# Mutating a minibinder against a Leptospirillum DUF465 protein

The starting design was a helical minibinder of 92 residues, resting against the helices of a DUF465 domain-containing protein from Leptospirillum.

Target sequence, possibly one domain of the protein: MDEIAKKRHEIEAMKSRHDALDTRLAELSRRGILTEEENREMTRIKWEKRDLKEKIVQGESRLEHSSGSA

Starting design: MSVAEILLKAFEKVLKDEELSPELKKIVEKLIEAAKKNRDKIEEVEKHSKESKLYQALFILHDLADPDYDDDDDEFARLMIKIKKEIKKAAQ

The predicted pose of the binder on its target:
């Protein structure tokens, strides 16, 4: 129980972070012309979003396999 | 093996051994092309570990191959997970 609940909490935290990054990326994209720092921030956000998405997908797959439920 | 050689080996393995949709096949083929064209860029990646170098190089190639990528779809995330597994095998 504790391990599964802990893992689900971690996945939800990653989803919340992914959503926050998605919002930030959309804000930067709306500005049109970006500074060099803003361009670097967009690149860092894309990287982190991609990494989080993979961990979320992999984590949900492991929970589904481990729990025996869909 | 170099960073480029490891990535190419992994991409080619996935392309041959996995059943990929036409869209995913196209992305893997673009990654192969980008790796061949940008060998110097991905060999210059400076990271503390070999794994970090390989994963950052993968990101650089993906951004070149599919700059409009939107990660709403789980299917591409599963492809990247498979590619990373093959990268780990090729790096050993």
């Amino acid at each position: 129980m504790d391990e599964i609940a802990k893992k689900r909490h971690e996945i939800e935290a990653m989803k919340s972070r992914h959503d926050a990054l998605d919002t930030r990326l959309a804000e930067l994209s709306r500005r049109g012309i970006l500074t060099e720092e803003e361009n670097r921030e967009m690149t860092r956000i894309k990287w982190e979003k991609r990494d989080l998405k993979e961990k979320i997908v992999q984590g949900e797959s492991r929970l589904e396999h481990s729990s025996g439920s869909a | 093996m170099s960073v480029a050689e490891i990535l190419l080996k992994a991409f080619e393995k996935v392309l041959k051994d996995e059943e990929l949709s036409p869209e995913l096949k196209k992305i893997v083929e673009k990654l192969i092309e980008a790796a061949k064209k940008n060998r110097d860029k991905i060999e210059e990646v400076e990271k503390h570990s070999k794994e970090s170098k390989l994963y950052q190089a993968l990101f650089i190639l993906h951004d070149l191959a599919d700059p409009d990528y939107d990660d709403d779809d789980d299917e591409f995330a599963r492809l990247m997970i498979k590619i990373k597994k093959e990268i780990k095998k090729a790096a050993q």

All structures and binding outcomes here were computed, with the outcomes estimated from predicted interface scores, and none was measured.

On the binder's helix 3, Q56 lay against the target's W47, and F59 covered the target's T43, W47 and R50. Binder H62 hydrogen-bonded to that arginine, which Y69 also touched. In the loop, binder D71 reached the target's H18, K49 and K53. On helix 4, binder D74 and K84 formed salt bridges with the target's K53 and E54 respectively, while binder A77, M80 and I81 lay along the target's E54, V57 and Q58.

A script made each mutant from the best design so far, called the incumbent, against which it was then compared.

## 1. Position 43

Changing E to D at position 43 left predicted binding essentially unchanged. This helix 2 residue had no lasting contact with the target in either form, so shortening it probably mattered little to the interface. The starting design remained the incumbent.

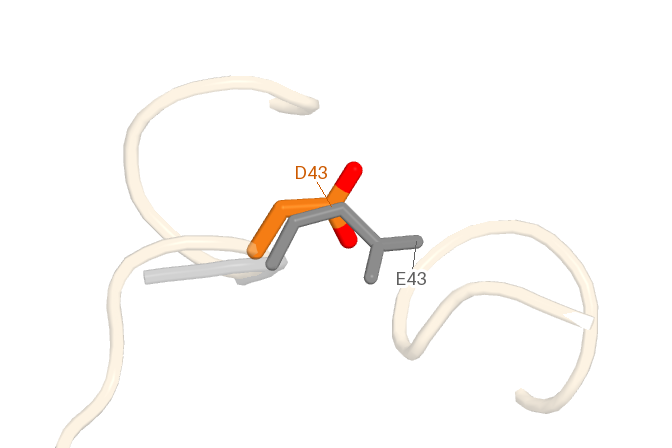
E to D at binder position 43, with no target residue near enough to draw; close-ups show old side chains in gray, new ones in orange and target residues in blue. Only one of the repeated predictions is pictured each time, with dashes for its possible hydrogen bonds; a bond that most other predictions lack is treated as absent in the text.

## 2. Positions 56 and 74

The mutant with Q to H at position 56 and D to Q at position 74 ranked lower and was dropped. H56 still lay against the target's W47. Neutral Q74 stayed on the target's V57 but lost the salt bridge to K53, and binder D71 no longer packed against the target's H18 and K53. The cost could not be assigned to either mutation.

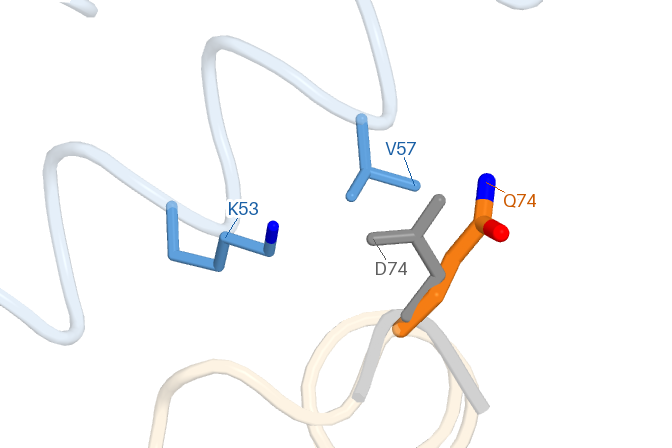
D to Q at position 74, with the target's K53 and V57.

## 3. Position 59

F to N at position 59 was predicted to improve binding. The asparagine gave up the ring's packing on the target's T43 and R50, but stayed against W47 and hydrogen-bonded to R50, with its backbone taking part. Binder D63 gained a hydrogen bond and packing with the target's W47, while binder Y69 left R50. A smaller polar side chain seemed to suit this spot better than an aromatic ring. This mutant became the incumbent.

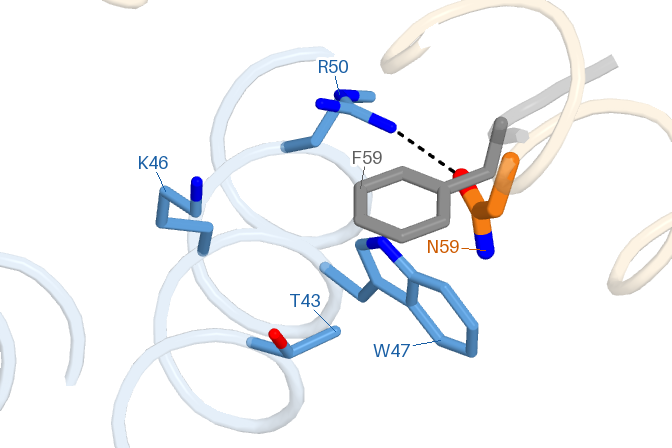
F to N at position 59, with the target's T43, K46, W47 and R50.

## 4. Positions 71 and 78

D to Y at position 71, together with R to H at position 78, ranked far lower and was discarded. The loop aspartate had hydrogen-bonded to the target's H18 and paired with K49, whereas the tyrosine only lay against R50. Binder D72 took over those polar partners, and H78 settled on the target's V57. These replacements apparently fell short, perhaps because a bulky neutral ring suited the basic patch poorly.

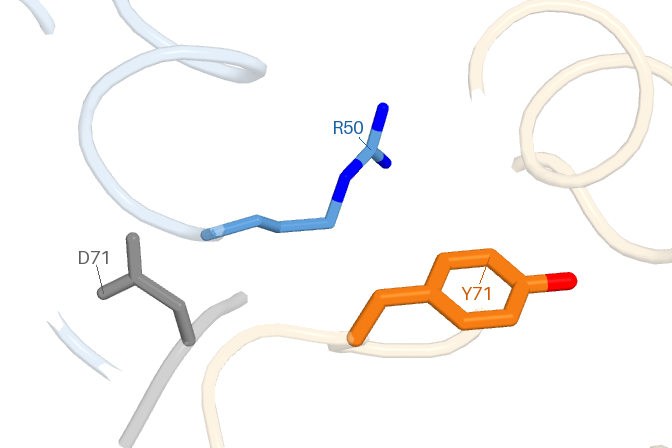
D to Y at position 71 beside the target's R50, with the old binder laid onto the new pose.

## 5. Positions 73 and 77

With D to G at position 73 and A to V at position 77, the mutant was inferior by the score and was not kept. D73 had only grazed the target's K53, and glycine made no stable contact. V77 added the target's K53 to the alanine's contacts with E54 and V57, but binder D71 lost the target's H18. Either a more flexible loop or extra bulk on helix 4 could have shifted the fit.

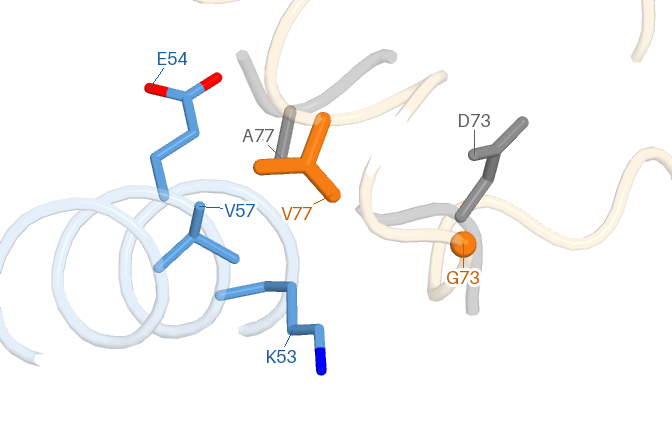
A to V at position 77 and D to G at position 73, with the target's K53, E54 and V57.

## 6. Positions 63 and 81

D to I at position 63 and I to N at position 81 were together predicted to impair binding severely. The mutant could not be placed reliably on the target and was dropped. In the incumbent, D63 had hydrogen-bonded to the target's W47 and formed a salt bridge with R50, neither of which an isoleucine side chain can do. I81 had given the target's E54 and Q58 a nonpolar surface to rest on. Either loss might have been responsible.

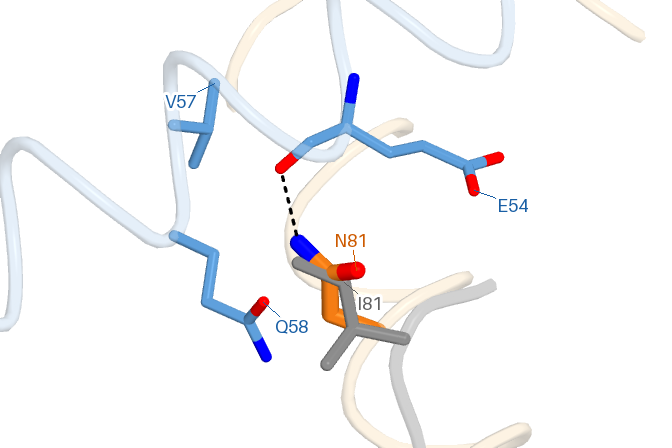
I to N at position 81, with the target's E54, V57 and Q58.

## 7. Position 60

I to S at position 60 ranked lower, so the incumbent stood. Isoleucine had packed against the target's W47, which the small serine hardly reached. Binder D63 also lost its packing there, and D72 replaced D71 as the loop's partner for the target's H18. This single mutation suggested that the tryptophan favored a sizeable nonpolar neighbor.

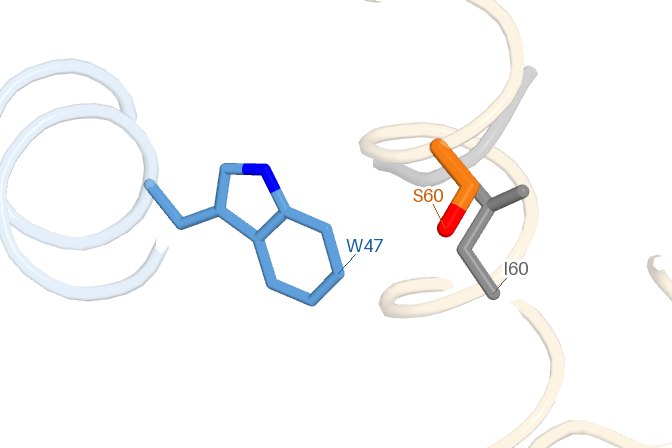
I to S at position 60, with the target's W47.

## 8. Positions 60 and 77

Combining I to W at position 60 with A to K at position 77 gave a mutant far inferior by the score, and it was set aside. No dependable pose emerged. Both mutations enlarged residues already touching the target, I60 at W47 and A77 at E54 and V57, so crowding was a plausible but unconfirmed cause.

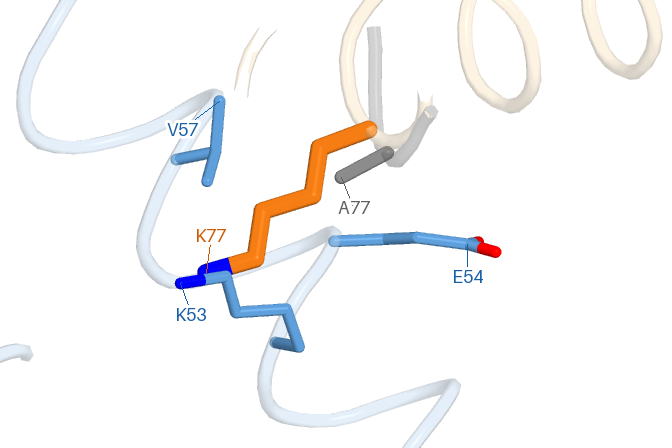
A to K at position 77, laid onto the earlier design's pose, with the target's K53, E54 and V57.

## 9. Positions 59 and 81

N to W at position 59 with I to V at position 81 was predicted to impair binding and was not carried forward. W59 spread over the target's W47, R50 and E54 and hydrogen-bonded to E54, but the asparagine's bonds to R50 disappeared. Binder I60 came off the target's W47, and binder H62 came off R50. V81 kept the isoleucine's partners. The large ring may have displaced its neighbors, though its effect was not isolated.

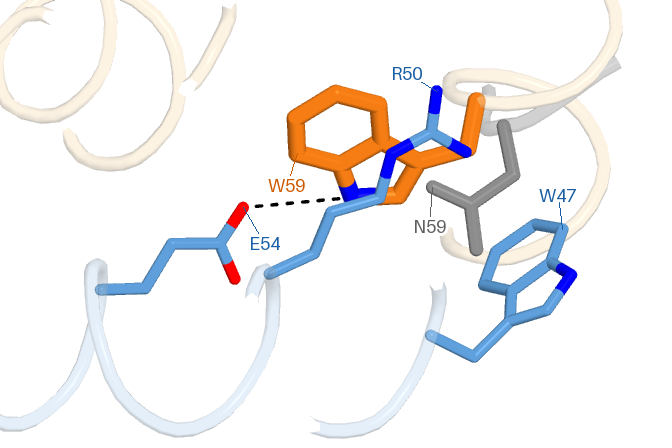
N to W at position 59, with the target's W47, R50 and E54 and the old binder laid onto the new pose.

## 10. Positions 71 and 72

The pair D to E at position 71 and D to V at position 72 ranked far lower, had no trustworthy pose and was dropped. Glutamate preserved the charge that had paired with the target's K49 but lengthened its reach. D72 had only brushed the target's K53, yet in other mutants it had stood in for D71 at the target's H18. Valine may have removed that fallback.

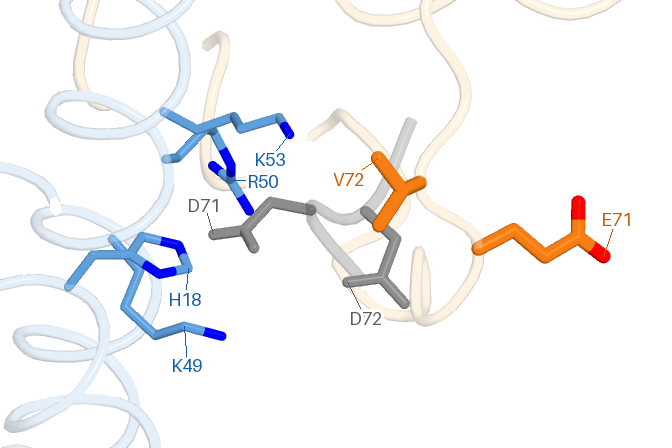
D to E at position 71 and D to V at position 72, laid onto the earlier design's pose, with the target's H18, K49, R50 and K53.

## 11. Positions 73 and 74

D to E at position 73 plus D to Y at position 74 proved inferior by the score, leaving the incumbent in place. E73 found no regular partner, and Y74 lay on the target's V57 without the salt bridge to K53. Binder N59 lost a hydrogen bond to the target's R50, and the target's H18 passed from binder D71 to D72. The penalty may have reflected this wider rearrangement.

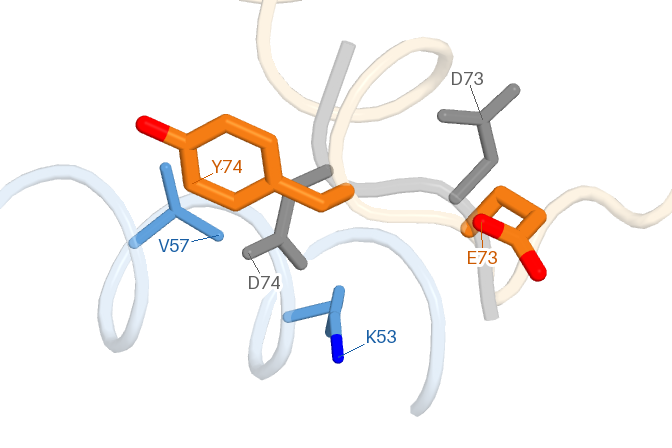
D to Y at position 74 and D to E at position 73, with the target's K53 and V57.

## 12. Position 71

On its own, D to H at position 71 was predicted to impair binding and was not retained. Histidine held none of the aspartate's contacts with the target's H18, K49 and K53. Binder D72 picked up H18 and K49 but came close to the target's like-charged D22, and binder N59 lost a hydrogen bond to the target's R50. The basic patch appeared to favor keeping the short acid at 71.

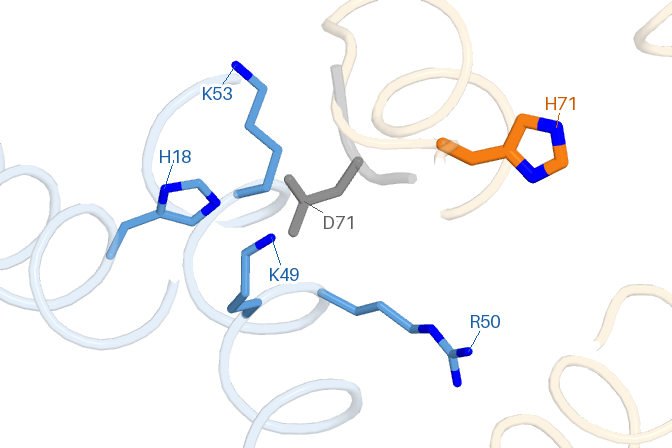
D to H at position 71, with the target's H18, K49, R50 and K53.

## 13. Positions 77 and 78

The mutant carrying A to Q at position 77 and R to L at position 78 ranked far lower and was discarded. Its placement on the target was uncertain. R78 had scarcely met the target's V57, whereas A77 had sat directly against E54 and V57. Glutamine may have been too large there, although the loss of the arginine could also have contributed.

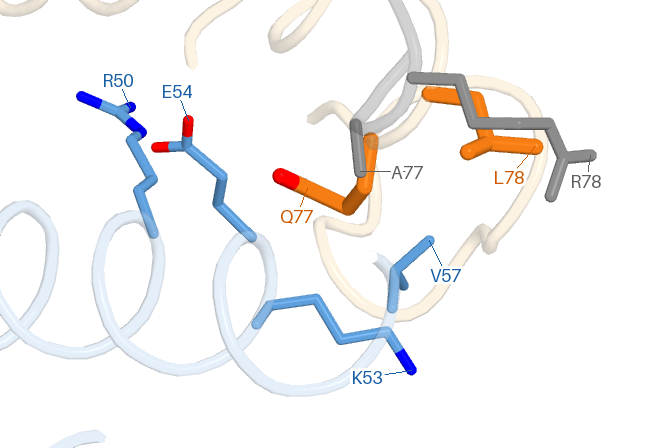
A to Q at position 77 and R to L at position 78, with the target's R50, K53, E54 and V57.

## 14. Position 63

D to Q at position 63 was predicted to impair binding greatly, and the incumbent stayed. This mutation alone left no credible pose. Glutamine can still form hydrogen bonds, but it is longer and lacks the charge for a salt bridge with the target's R50. Together with the earlier isoleucine mutant, this pointed to a need for a compact acid beside the target's W47 and R50.

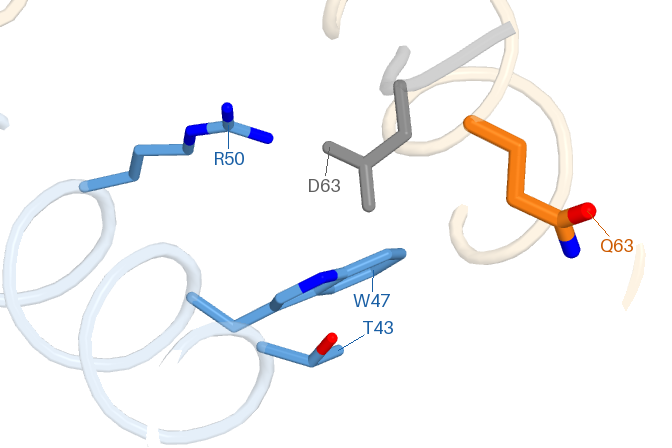
D to Q at position 63, with the target's T43, W47 and R50.

## 15. Positions 77 and 81

A to Q at position 77, now paired with I to E at position 81, was far inferior by the score and was dropped. The binder took up no well-defined position. Besides enlarging A77, the pair replaced nonpolar packing against the target's E54 and Q58 with an acid that E54 could repel. Since Q77 had never appeared alone, the two effects could not be separated.

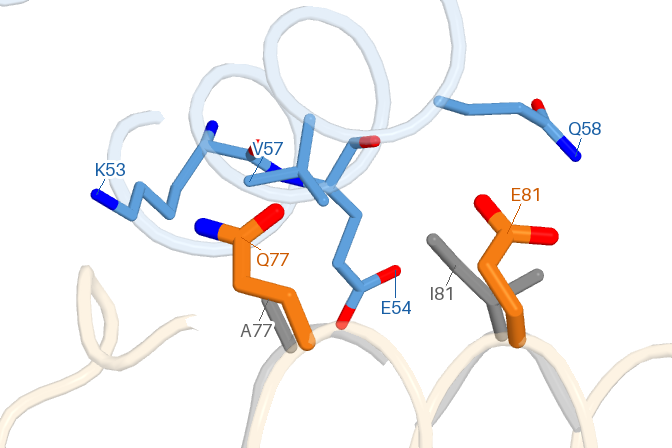
A to Q at position 77 and I to E at position 81, laid onto the earlier design's pose, with the target's K53, E54, V57 and Q58.

## 16. Positions 74 and 80

D to V at position 74 with M to R at position 80 ranked higher. Methionine had simply rested on the target's E54. Arginine added a salt bridge to it and hydrogen-bonded to the backbone of the target's R50, despite their like charges. V74 offered a nonpolar match for the target's V57 and gave up the bridge to K53, which was evidently dispensable in this combination.

Binder D71 now paired with the target's R50 as H62 lost its hydrogen bond there, and binder D72 took over the target's H18. The credit could not be divided, and both mutations entered the incumbent.

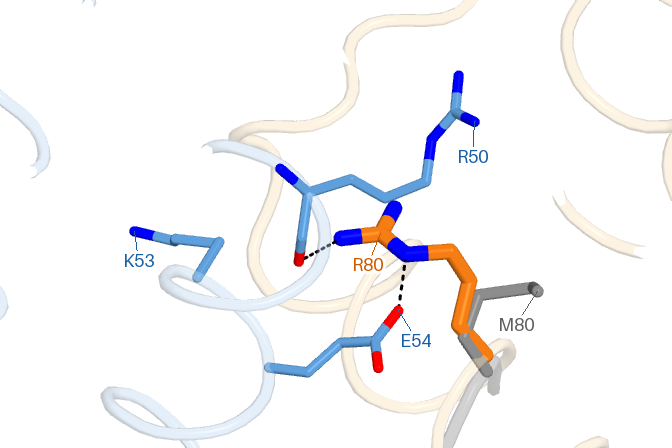
M to R at position 80, with the target's R50, K53 and E54.

## 17. Positions 59 and 62

Together, N to Q at position 59 and H to I at position 62 were predicted to improve binding. The longer amide kept the bonds to the target's R50 and added hydrogen bonds to D51 and the backbone of W47. H62 had been left with little contact, whereas isoleucine packed against the target's R50. Greater polar reach and better packing could each have helped, and both mutations were carried forward into a new incumbent.

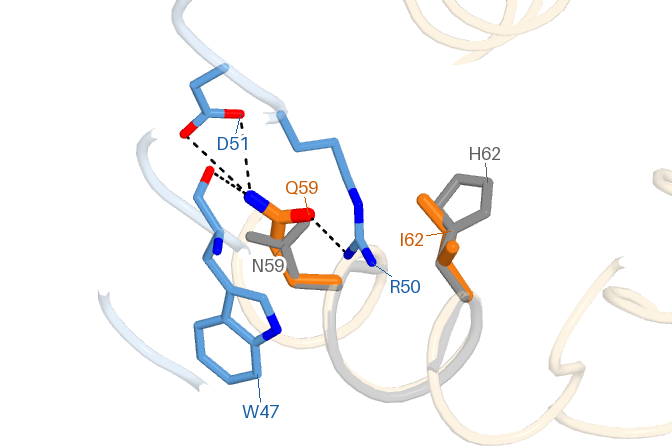
N to Q at position 59 and H to I at position 62, with the target's W47, R50 and D51.

## 18. Position 60

I to D at position 60 ranked far lower and was not kept. Aspartate still touched the target's W47, but binder Q59 lost its bond to that residue's backbone. Binder D63 lost a salt bridge with the target's K46, and binder V74 left the target's V57. As with serine, a polar group seemed a poor substitute for isoleucine, and burying a charge against the ring probably added to the cost.

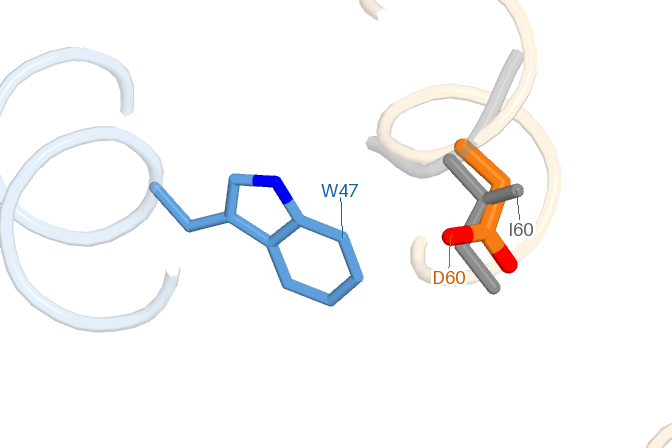
I to D at position 60, with the target's W47.

## 19. Positions 59 and 72

Q to W at position 59 with D to I at position 72 was far inferior by the score and was dropped. W59 packed against the target's W47, R50 and D51, but of the glutamine's hydrogen bonds it kept only the backbone link to R50. I72 merely skimmed the target's K53, forfeiting the aspartate's bonds to H18 and K49. Binder D63 and D71 also lost salt bridges to the target's K46 and R50 respectively. Either mutation could have weakened this polar network.

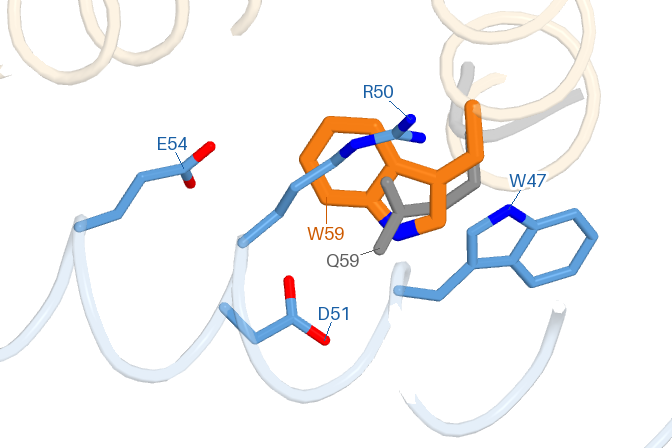
Q to W at position 59, with the target's W47, R50, D51 and E54.

## The final design

The best design overall was mutant 17, which ranked far higher than the start and had a confidently predicted interface. Relative to the start, it carried F to Q at position 59, H to I at position 62, D to V at position 74 and M to R at position 80.

Final sequence: MSVAEILLKAFEKVLKDEELSPELKKIVEKLIEAAKKNRDKIEEVEKHSKESKLYQALQILIDLADPDYDDDDVEFARLRIKIKKEIKKAAQ

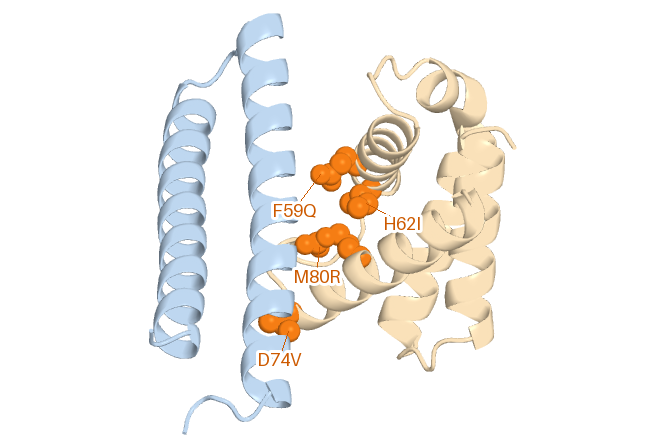
The whole final complex, with the target in pale blue, the binder in pale orange and side chains that differ from the start as orange spheres.

## What the predictions favored

Around the target's W47 and R50, the predictions favored a mix of hydrogen bonding and nonpolar packing from helix 3. Binder position 59 did best with an amide, position 60 with isoleucine against W47, and position 63 with aspartate, which finally bridged the target's K46 and R50. Binder Q56 and I62 completed the packing. The clearest things to avoid, each shown by a single mutation, were serine or aspartate at 60 and the neutral glutamine at 63. Aromatic rings at 59 also fared worse than amides.

The target's H18, K49 and R50 were best met by short acids at binder loop positions 71 and 72. Every mutant that replaced either ranked lower, though only histidine at 71 was tested alone.

Along helix 4, the favored arrangement set binder V74, A77 and I81 against the target's V57, with R80 and K84 pairing with the target's E54 and K84 also reaching D51. The evidence here came from paired mutations and was less direct. It argued for keeping position 77 small and position 81 a full-sized isoleucine, and against long side chains at 77 or polar ones at 81.